Changing a nanobody against a DNA-binding protein from Bacilli

The target is a DNA-binding protein from Bacilli, with this sequence: MMLLPIRSRVLHFIATEKSAHITEVMAGLEADYGSERQFTRANFVEHLLSLKENGLIDEESHLMTEEGDLQIVYAINDEGINTINKYLPKKWRLNG

The starting binder is a nanobody, numbered sequentially along its chain: EVQLVESGGGLVQAGGSLRLSCAASGSDFSISTVGWYRQAPGKQRVVVASITAGGVIFYSNSVKGRFTISRDNAKNTVYLQMNSLKPEDTAVYYCWLRDDRGTFYWGQGTQVTVSS

Modelled complex:
């Protein structure tokens, strides 16, 4: 089964969960992508920022970890859903 | 309006167990991420565990292997099974729900006290 490019899969994960922060995204994708060299927190920060800058997800809230790290919660928006339904392969689409 | 009601807290000896429950109403629980914060005396509230609608689970490092989060969508309830409790786990535990827009709601909290 062919996997989506990681950034597209990040968008899809956030769309299906409605919202997520980076730790949830990485936990959800580990089974499919976790052995790849590019499966790093730094690369996932870049994926999320790119999706936000392209207007596909929004920064909505945050939480604090025990280590004192602030984690931004991103929520899917209408443009993100629209992008999935127009451009991803049919089996990944959310409109049917 | 979203309401979250925690229960199951109490006093327990170190090494013991407690099970926390949180009943949610006023939101679509099945599409929400739910979880637990705790706040120890003099410290900030911090995330302990969460479970997404799709079943993706997170634990903080200090509780991994000892605590288990689960959810029952039919009952709109999230649970936290706490095993091998330590005095450092003493805190007020808050249930929270993150809705489809990413907004957090939380309950009033339940006290957990672990004596040595």
């Amino acid at each position: 089964m062919m996997l989506l490019p990681i950034r597209s899969r990040v968008l899809h994960f956030i769309a299906t969960e409605k919202s997520a922060h980076i730790t949830e995204v990485m936990a959800g994708l580990e089974a499919d992508y976790g052995s790849e060299r590019q499966f790093t927190r730094a690369n996932f920060v870049e994926h999320l920022l790119s999706l936000k800058e392209n207007g596909l997800i929004d920064e909505e809230s945050h939480l604090m970890t025990e280590e004192g790290d602030l984690q931004i919660v991103y929520a899917i928006n209408d443009e993100g859903i629209n992008t999935i339904n127009k451009y991803l392969p049919k089996k990944w689409r959310l409109n049917g | 309006e979203v309401q979250l009601v925690e229960s199951g807290g109490g006093l327990v000896q170190a090494g013991g167990s407690l099970r926390l429950s949180c009943a949610a109403s006023g939101s679509d629980f099945s599409i929400s991420t739910v979880g637990w914060y705790r706040q120890a005396p003099g410290k900030q509230r911090v995330v302990v565990a969460s479970i997404t609608a799709g079943g993706v689970i997170f634990y903080s490092n200090s509780v991994k292997g000892r605590f288990t989060i689960s959810r029952d969508n039919a009952k709109n309830t999230v649970y936290l099974q706490m095993n091998s409790l330590k005095p450092e786990d003493t805190a007020v535990y808050y249930c929270w729900l993150r809705d489809d827009r990413g907004t957090f709601y939380w309950g009033q909290g339940t006290q957990v006290t672990v004596s040595s």

All structures here are computed, and the effects on binding are estimates that have not been tested by experiment.

Does G54K/F104T leave binding unchanged? No, predicted binding goes down. In the binder's CDR2 loop, Gly54 makes a backbone hydrogen bond to target Glu17, whereas lysine only rests against that residue, as binder Thr52 now does too. In CDR3, Phe104 lies against target Ser61, Leu63 and Val73, while the smaller threonine hardly reaches Ser61. Either loss could be responsible, and the starting design remains the parent for the next mutant.

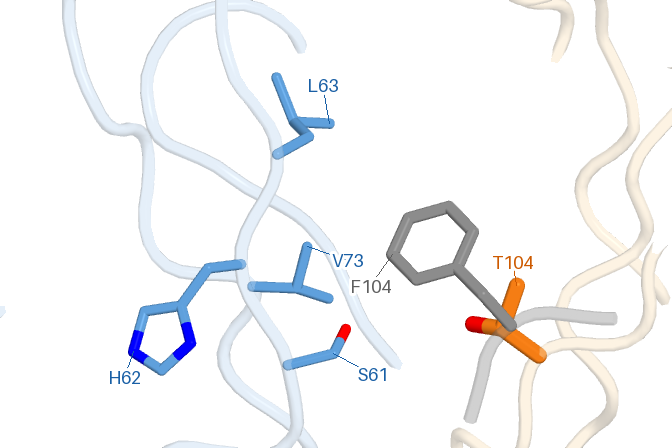
F104T near target Ser61, Leu63 and Val73, with the old side chain in gray, the new one in orange and target residues in blue. These views use one predicted model apiece and draw its polar contacts as dashes; the discussion ignores those that don't recur across predictions.

Does G102A hold the target more firmly than the parent does? Yes, more firmly, according to the prediction. This CDR3 position keeps its backbone hydrogen bond to target Ser61, and the added methyl group brings contact with target Glu60. Alanine probably fills a little spare room without disturbing the backbone. This mutant becomes the parent.

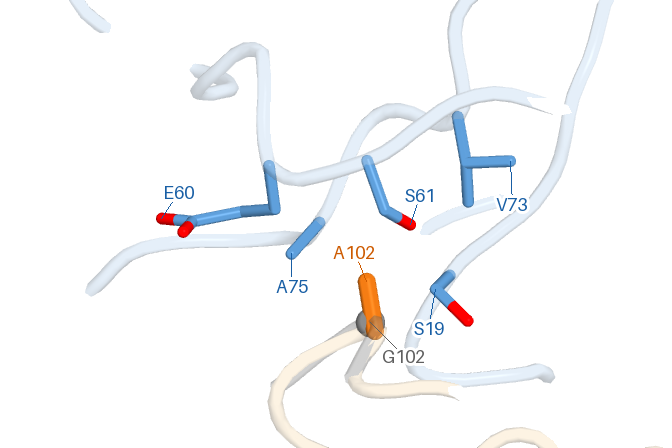
G102A with target Ser19, Glu60 and Ser61.

What's the likely effect of R98Y? A large predicted loss in binding. Arg98 in CDR3 forms a salt bridge with target Glu24, hydrogen bonds to the backbone and side chain of target Ser19, and leans on target Val73. Tyrosine has neither the positive charge nor the same spread of hydrogen bond donors. The mutant cannot be placed reliably on the target, so its own contacts are unknown.

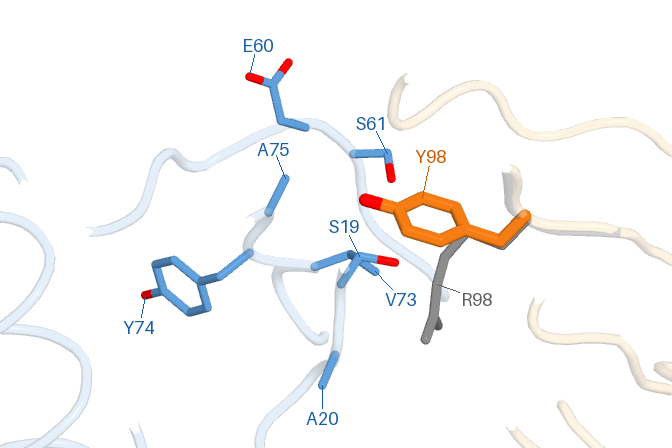
R98Y laid onto the parent's pose, near target Ser19, Ser61 and Val73.

Does V56I/R98K impair binding? Yes, modeled binding is severely impaired. Val56 in CDR2 sits against target Phe13, Ala27 and Gly28, where isoleucine would need room for another carbon. Lysine at binder position 98 keeps the charge but gives up arginine's flat, branched tip. Both changes look conservative, yet no dependable complex emerges, and this pair alone cannot show which is at fault.

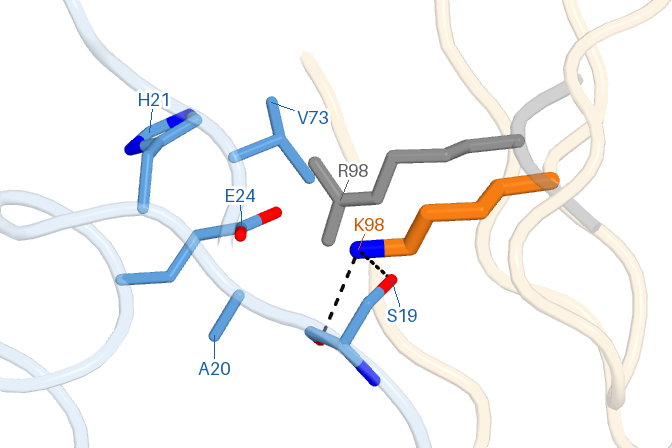
R98K with target Ser19, Glu24 and Val73.

What does V56Q/D99N do to binding? It is predicted to weaken it greatly, leaving the binder's placement uncertain. Glutamine brings a longer, polar side chain to the nonpolar patch around target Phe13. Asp99 in CDR3 only grazes target Ser19, although removing its charge could affect the loop itself. Losing Val56 seems the likelier cause, but the changes are not separated.

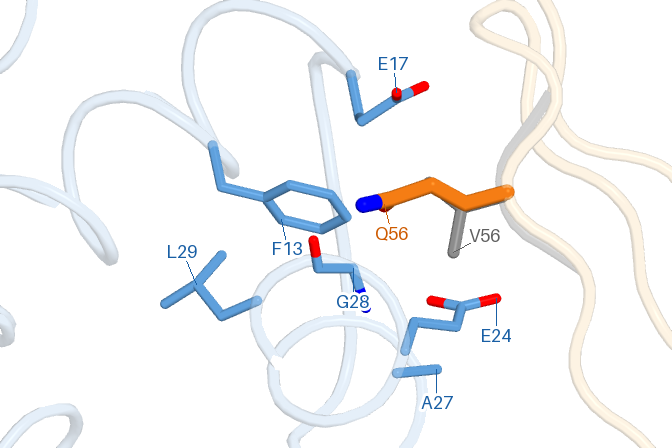
V56Q laid onto the parent's pose, near target Phe13, Ala27 and Gly28.

Is binding unchanged by T52M/A53I? No, computed binding goes up. In CDR2, Thr52 hydrogen bonds to target Glu17 and touches both it and Glu24. Methionine gives up that bond but keeps both contacts and extends to target Phe13 and Ala20. Next door, Ile53 retains alanine's backbone bond to Glu17 while settling against target Glu17 and Lys18.

Elsewhere, binder Ser50 gains a hydrogen bond to target Glu24, and binder Phe104 loses contact with target Leu63. The broader packing plausibly outweighs the losses, since even charged residues offer carbon stems for nonpolar side chains to cover. Both changes are carried forward.

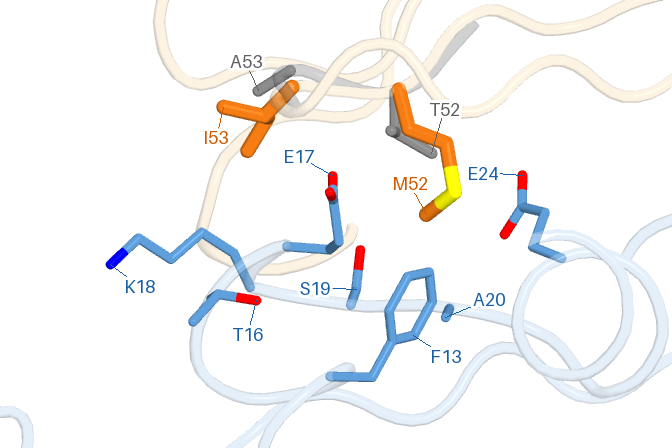
T52M/A53I with target Phe13, Glu17, Lys18, Ala20 and Glu24.

Would G54D/R101I give a firmer grip than the new parent has? No, the predicted grip is far weaker. Binder Gly54 loses its backbone hydrogen bond to target Glu17, and the aspartate replacing it puts a negative charge beside that glutamate. CDR3 position 101 scarcely meets target Glu60 as either arginine or isoleucine. Repulsion is the natural suspect, though removing the arginine may also contribute.

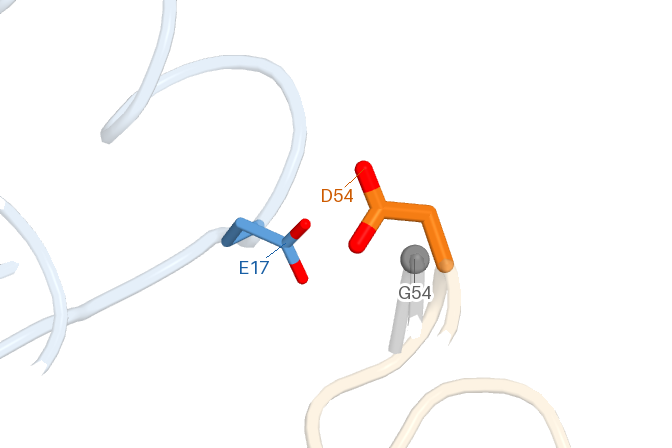
G54D beside target Glu17.

What is F58Y likely to do? The prediction is no real change in binding. Phenylalanine and tyrosine both rest on target Thr23 from this CDR2 position, so the extra hydroxyl appears to add little. A hydrogen bond forms between the binder's framework Asn61 and target Glu67, without evident benefit. The parent keeps Phe58.

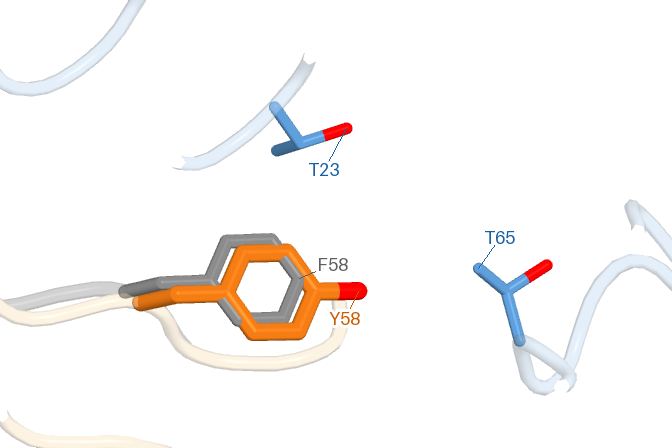
F58Y with target Thr23 and Thr65.

Does I53Y/R98K harm binding to the target? Yes, the expected harm is large, and no trustworthy bound arrangement is found. Tyrosine puts a bulky ring where binder Ile53 fits against target Glu17 and Lys18. Lysine again replaces the arginine that links target Ser19 and Glu24. With both changes present, little can be concluded about the tyrosine itself.

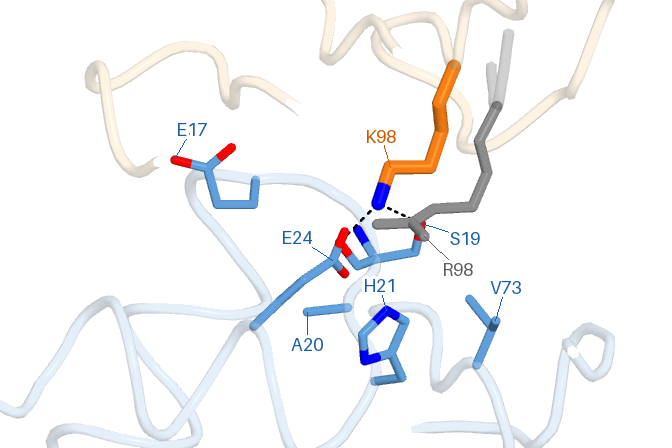
R98K with target Glu17, Ser19, Glu24 and Val73.

What does I53V do to binding? It weakens it in the model. Valine preserves the backbone hydrogen bond and the packing at target Glu17 but, being one carbon shorter, no longer reaches target Lys18. That suggests the extra reach of isoleucine is useful, and Ile53 stays.

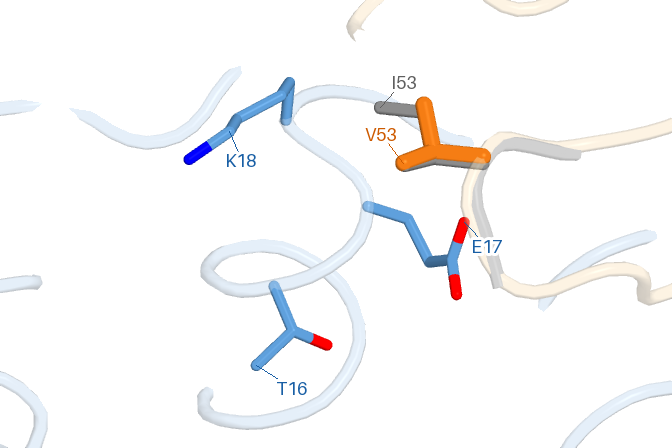
I53V with target Thr16, Glu17 and Lys18.

Does M52Y leave binding as it is? No, predicted binding falls steeply. The binder's flexible Met52 lies among target Phe13, Glu17, Ala20 and Glu24. A broad, rigid ring may be unable to follow the same path, although the mutant yields no reliable complex in which to check for a clash.

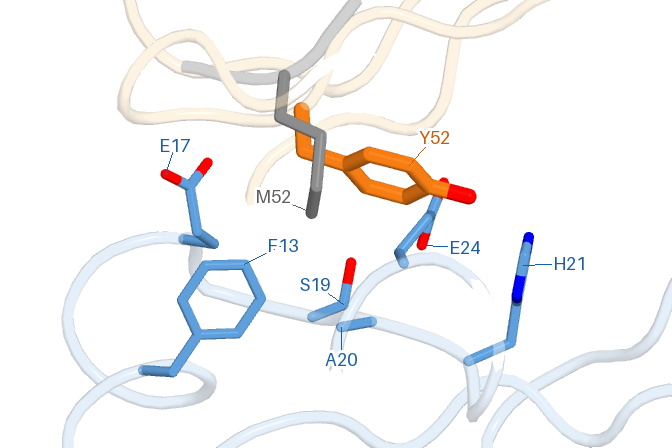
M52Y laid onto the parent's pose, among target Phe13, Glu17, Ala20 and Glu24.

Is the target held more firmly with R98K alone? No, it is predicted to be held far less firmly, with no convincing placement of the binder. Positive charge is apparently not enough. Arginine's guanidinium group can donate hydrogen bonds in several directions, engaging target Ser19 and Glu24 together in a way lysine probably cannot. This change could by itself account for both earlier double mutants that contain it.

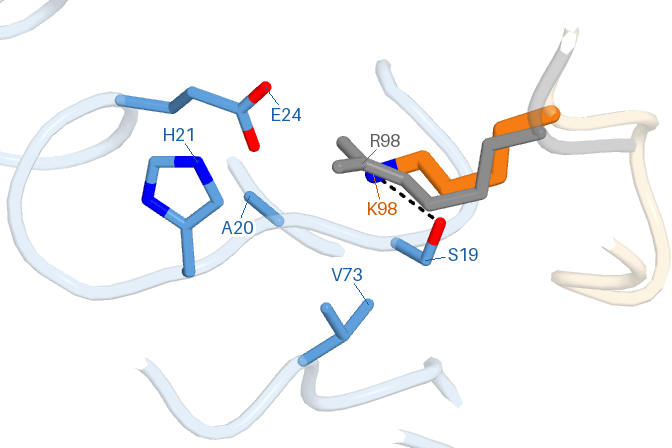
R98K with target Ser19, Ala20, His21 and Glu24.

What's the likely effect of A102S? A loss in predicted binding. Serine still touches target Glu60 and gains a hydrogen bond to target Ser19, but the backbone bond to target Ser61, which glycine and alanine both make, disappears. Binder Ser60 also loses its hydrogen bond to target Glu66. The hydroxyl may draw the loop toward a new partner at the expense of better ones, and Ala102 stays.

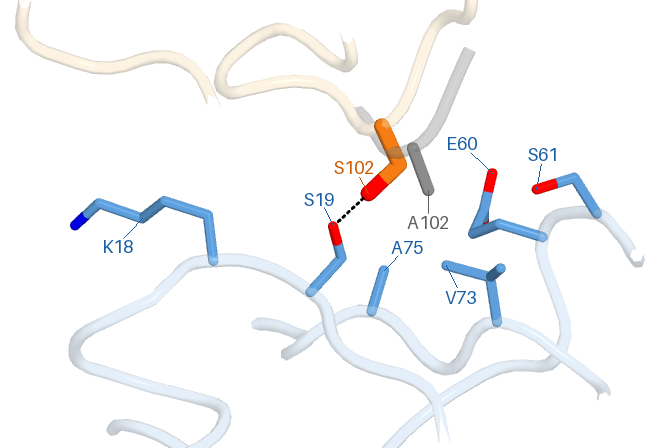
A102S with target Ser19, Glu60 and Ser61.

Does G54K/R98L impair binding? Yes, computed binding suffers badly, and how the mutant would sit is unclear. Leucine at binder position 98 could in principle touch target Val73, but its side chain cannot bond to target Ser19 or Glu24. Replacing binder Gly54 also puts the backbone bond to target Glu17 at risk, so both changes may contribute.

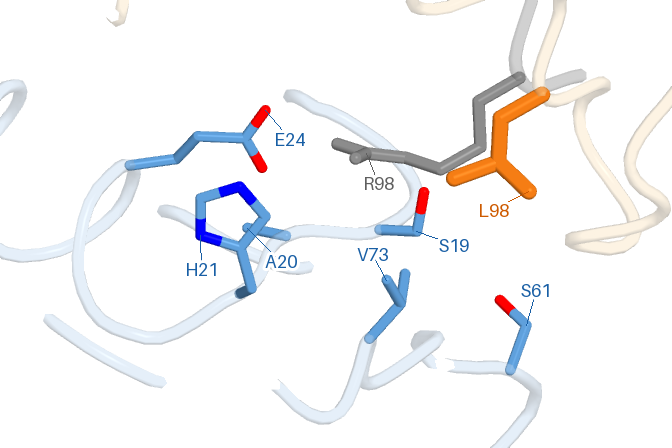
R98L with target Ser19, Glu24 and Val73.

How does R98N/R101A affect binding? It is expected to weaken it sharply. Asparagine can form hydrogen bonds, but it is neutral and probably too short to stand in for binder Arg98 between target Ser19 and Glu24. Binder Arg101 only brushes target Glu60, making its removal the less obvious cause. There is no credible model of the complex to confirm this.

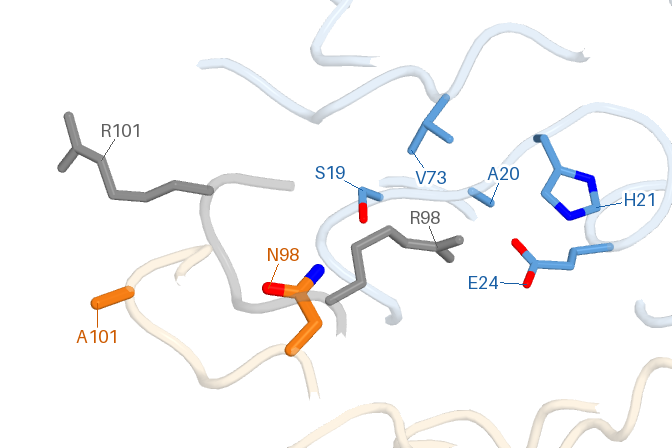
R98N/R101A with target Ser19, Glu24 and Val73.

Does binding stay the same with T33V/M52F? No, it drops a long way in the prediction, and the binder finds no well-defined position. Thr33 in CDR1 has only marginal contact with target Glu17 and Glu24, and valine is similar in size. Phenylalanine puts another ring in place of binder Met52. The result echoes M52Y and fits a shape mismatch, though T33V cannot be ruled out.

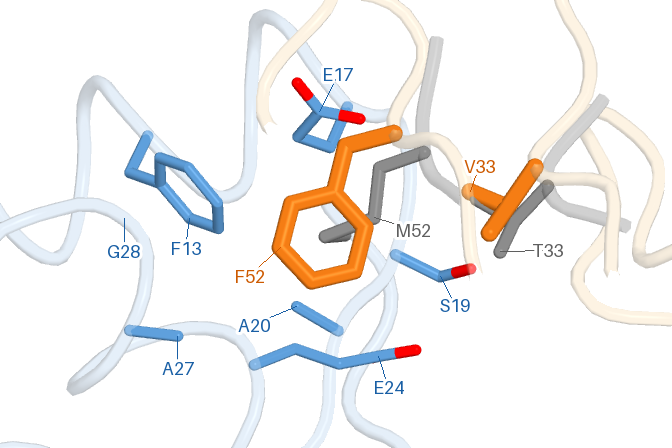
T33V/M52F with target Phe13, Glu17, Ala20 and Glu24.

Does I53T/F104H bind more firmly than the parent? No, less firmly, as modeled. Binder Thr53 keeps the backbone bond to target Glu17 and adds a side-chain bond, but loses isoleucine's packing against Glu17 and Lys18. Binder His104 hydrogen bonds to target Ser61 and touches Leu63, whereas phenylalanine lies against target Ser61 and Val73. The new bonds may not repay the lost packing, because polar groups must shed water to form them.

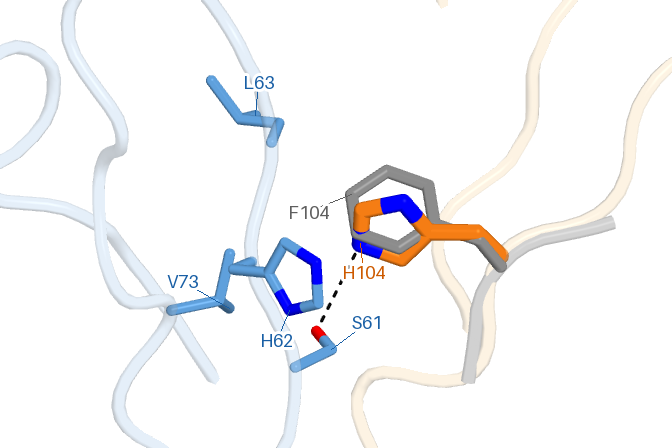
F104H with target Ser61, Leu63 and Val73.

What's the likely effect of F58V? A large predicted gain in binding. Valine keeps the contact with target Thr23 and also meets target Glu24. Binder Asn61 gains a hydrogen bond to target Glu67, while binder Ser50 loses its bond to Glu24. The Asn61 bond also appears with F58Y, which brings no gain, so it is unlikely to be the whole explanation. A compact, branched side chain may simply fit this helix better than either ring. The change is kept.

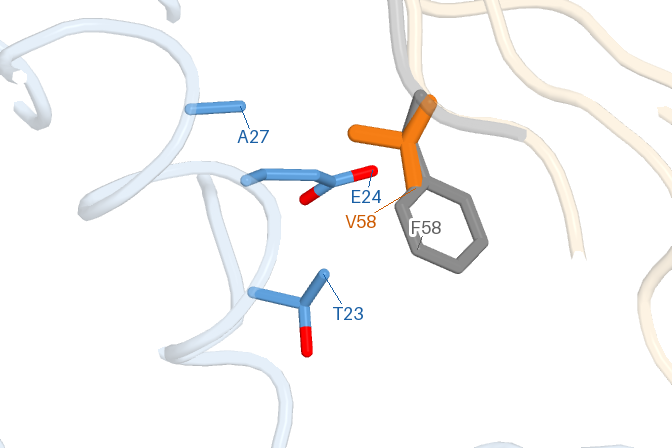
F58V with target Thr23, Glu24 and Ala27.

The best design overall carries T52M/A53I/F58V/G102A, has a confidently modeled interface and is predicted to bind far better than the start. Its sequence is: EVQLVESGGGLVQAGGSLRLSCAASGSDFSISTVGWYRQAPGKQRVVVASIMIGGVIVYSNSVKGRFTISRDNAKNTVYLQMNSLKPEDTAVYYCWLRDDRATFYWGQGTQVTVSS

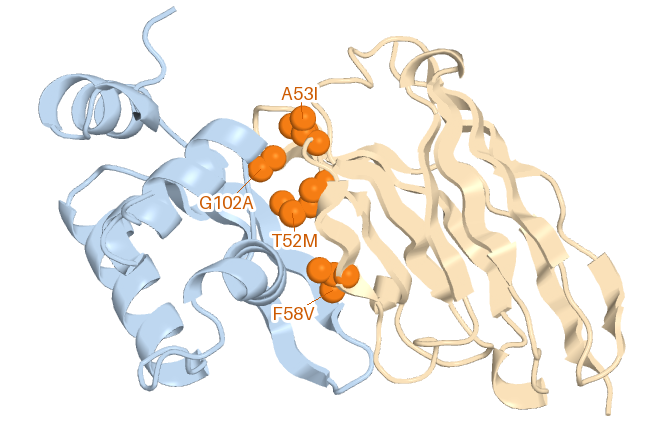
The whole final complex, with the target in pale blue, the binder in pale orange and the side chains that differ from the start as orange spheres.

Against this target, the predictions favor arginine at binder position 98, joining target Ser19, Glu24 and Val73. Every mutant lacking it fares far worse, even the single change to lysine. Further along CDR3, they favor alanine at 102, which touches target Glu60 while preserving the backbone bond to Ser61. Phenylalanine looks suitable at 104, although it is only ever replaced alongside another change.

In CDR2, the predictions favor nonpolar side chains of well-matched shape: flexible methionine at 52, isoleucine at 53 to reach target Lys18, and compact valine at 58 against target Thr23 and Glu24. Binder Gly54 and Val56 also seem worth keeping, on the weaker evidence of double mutants. The framework supplies contacts that no mutant probes directly. Its Val46 and Val47 lie along the target strand around Thr65, its Arg38, Ser60 and Ser62 engage target Glu66, and its Asn61 bonds to target Glu67.

The models suggest avoiding aromatic rings at binder position 52, a negative charge next to target Glu17, and polar changes that gain a hydrogen bond by giving up good packing or an existing backbone bond.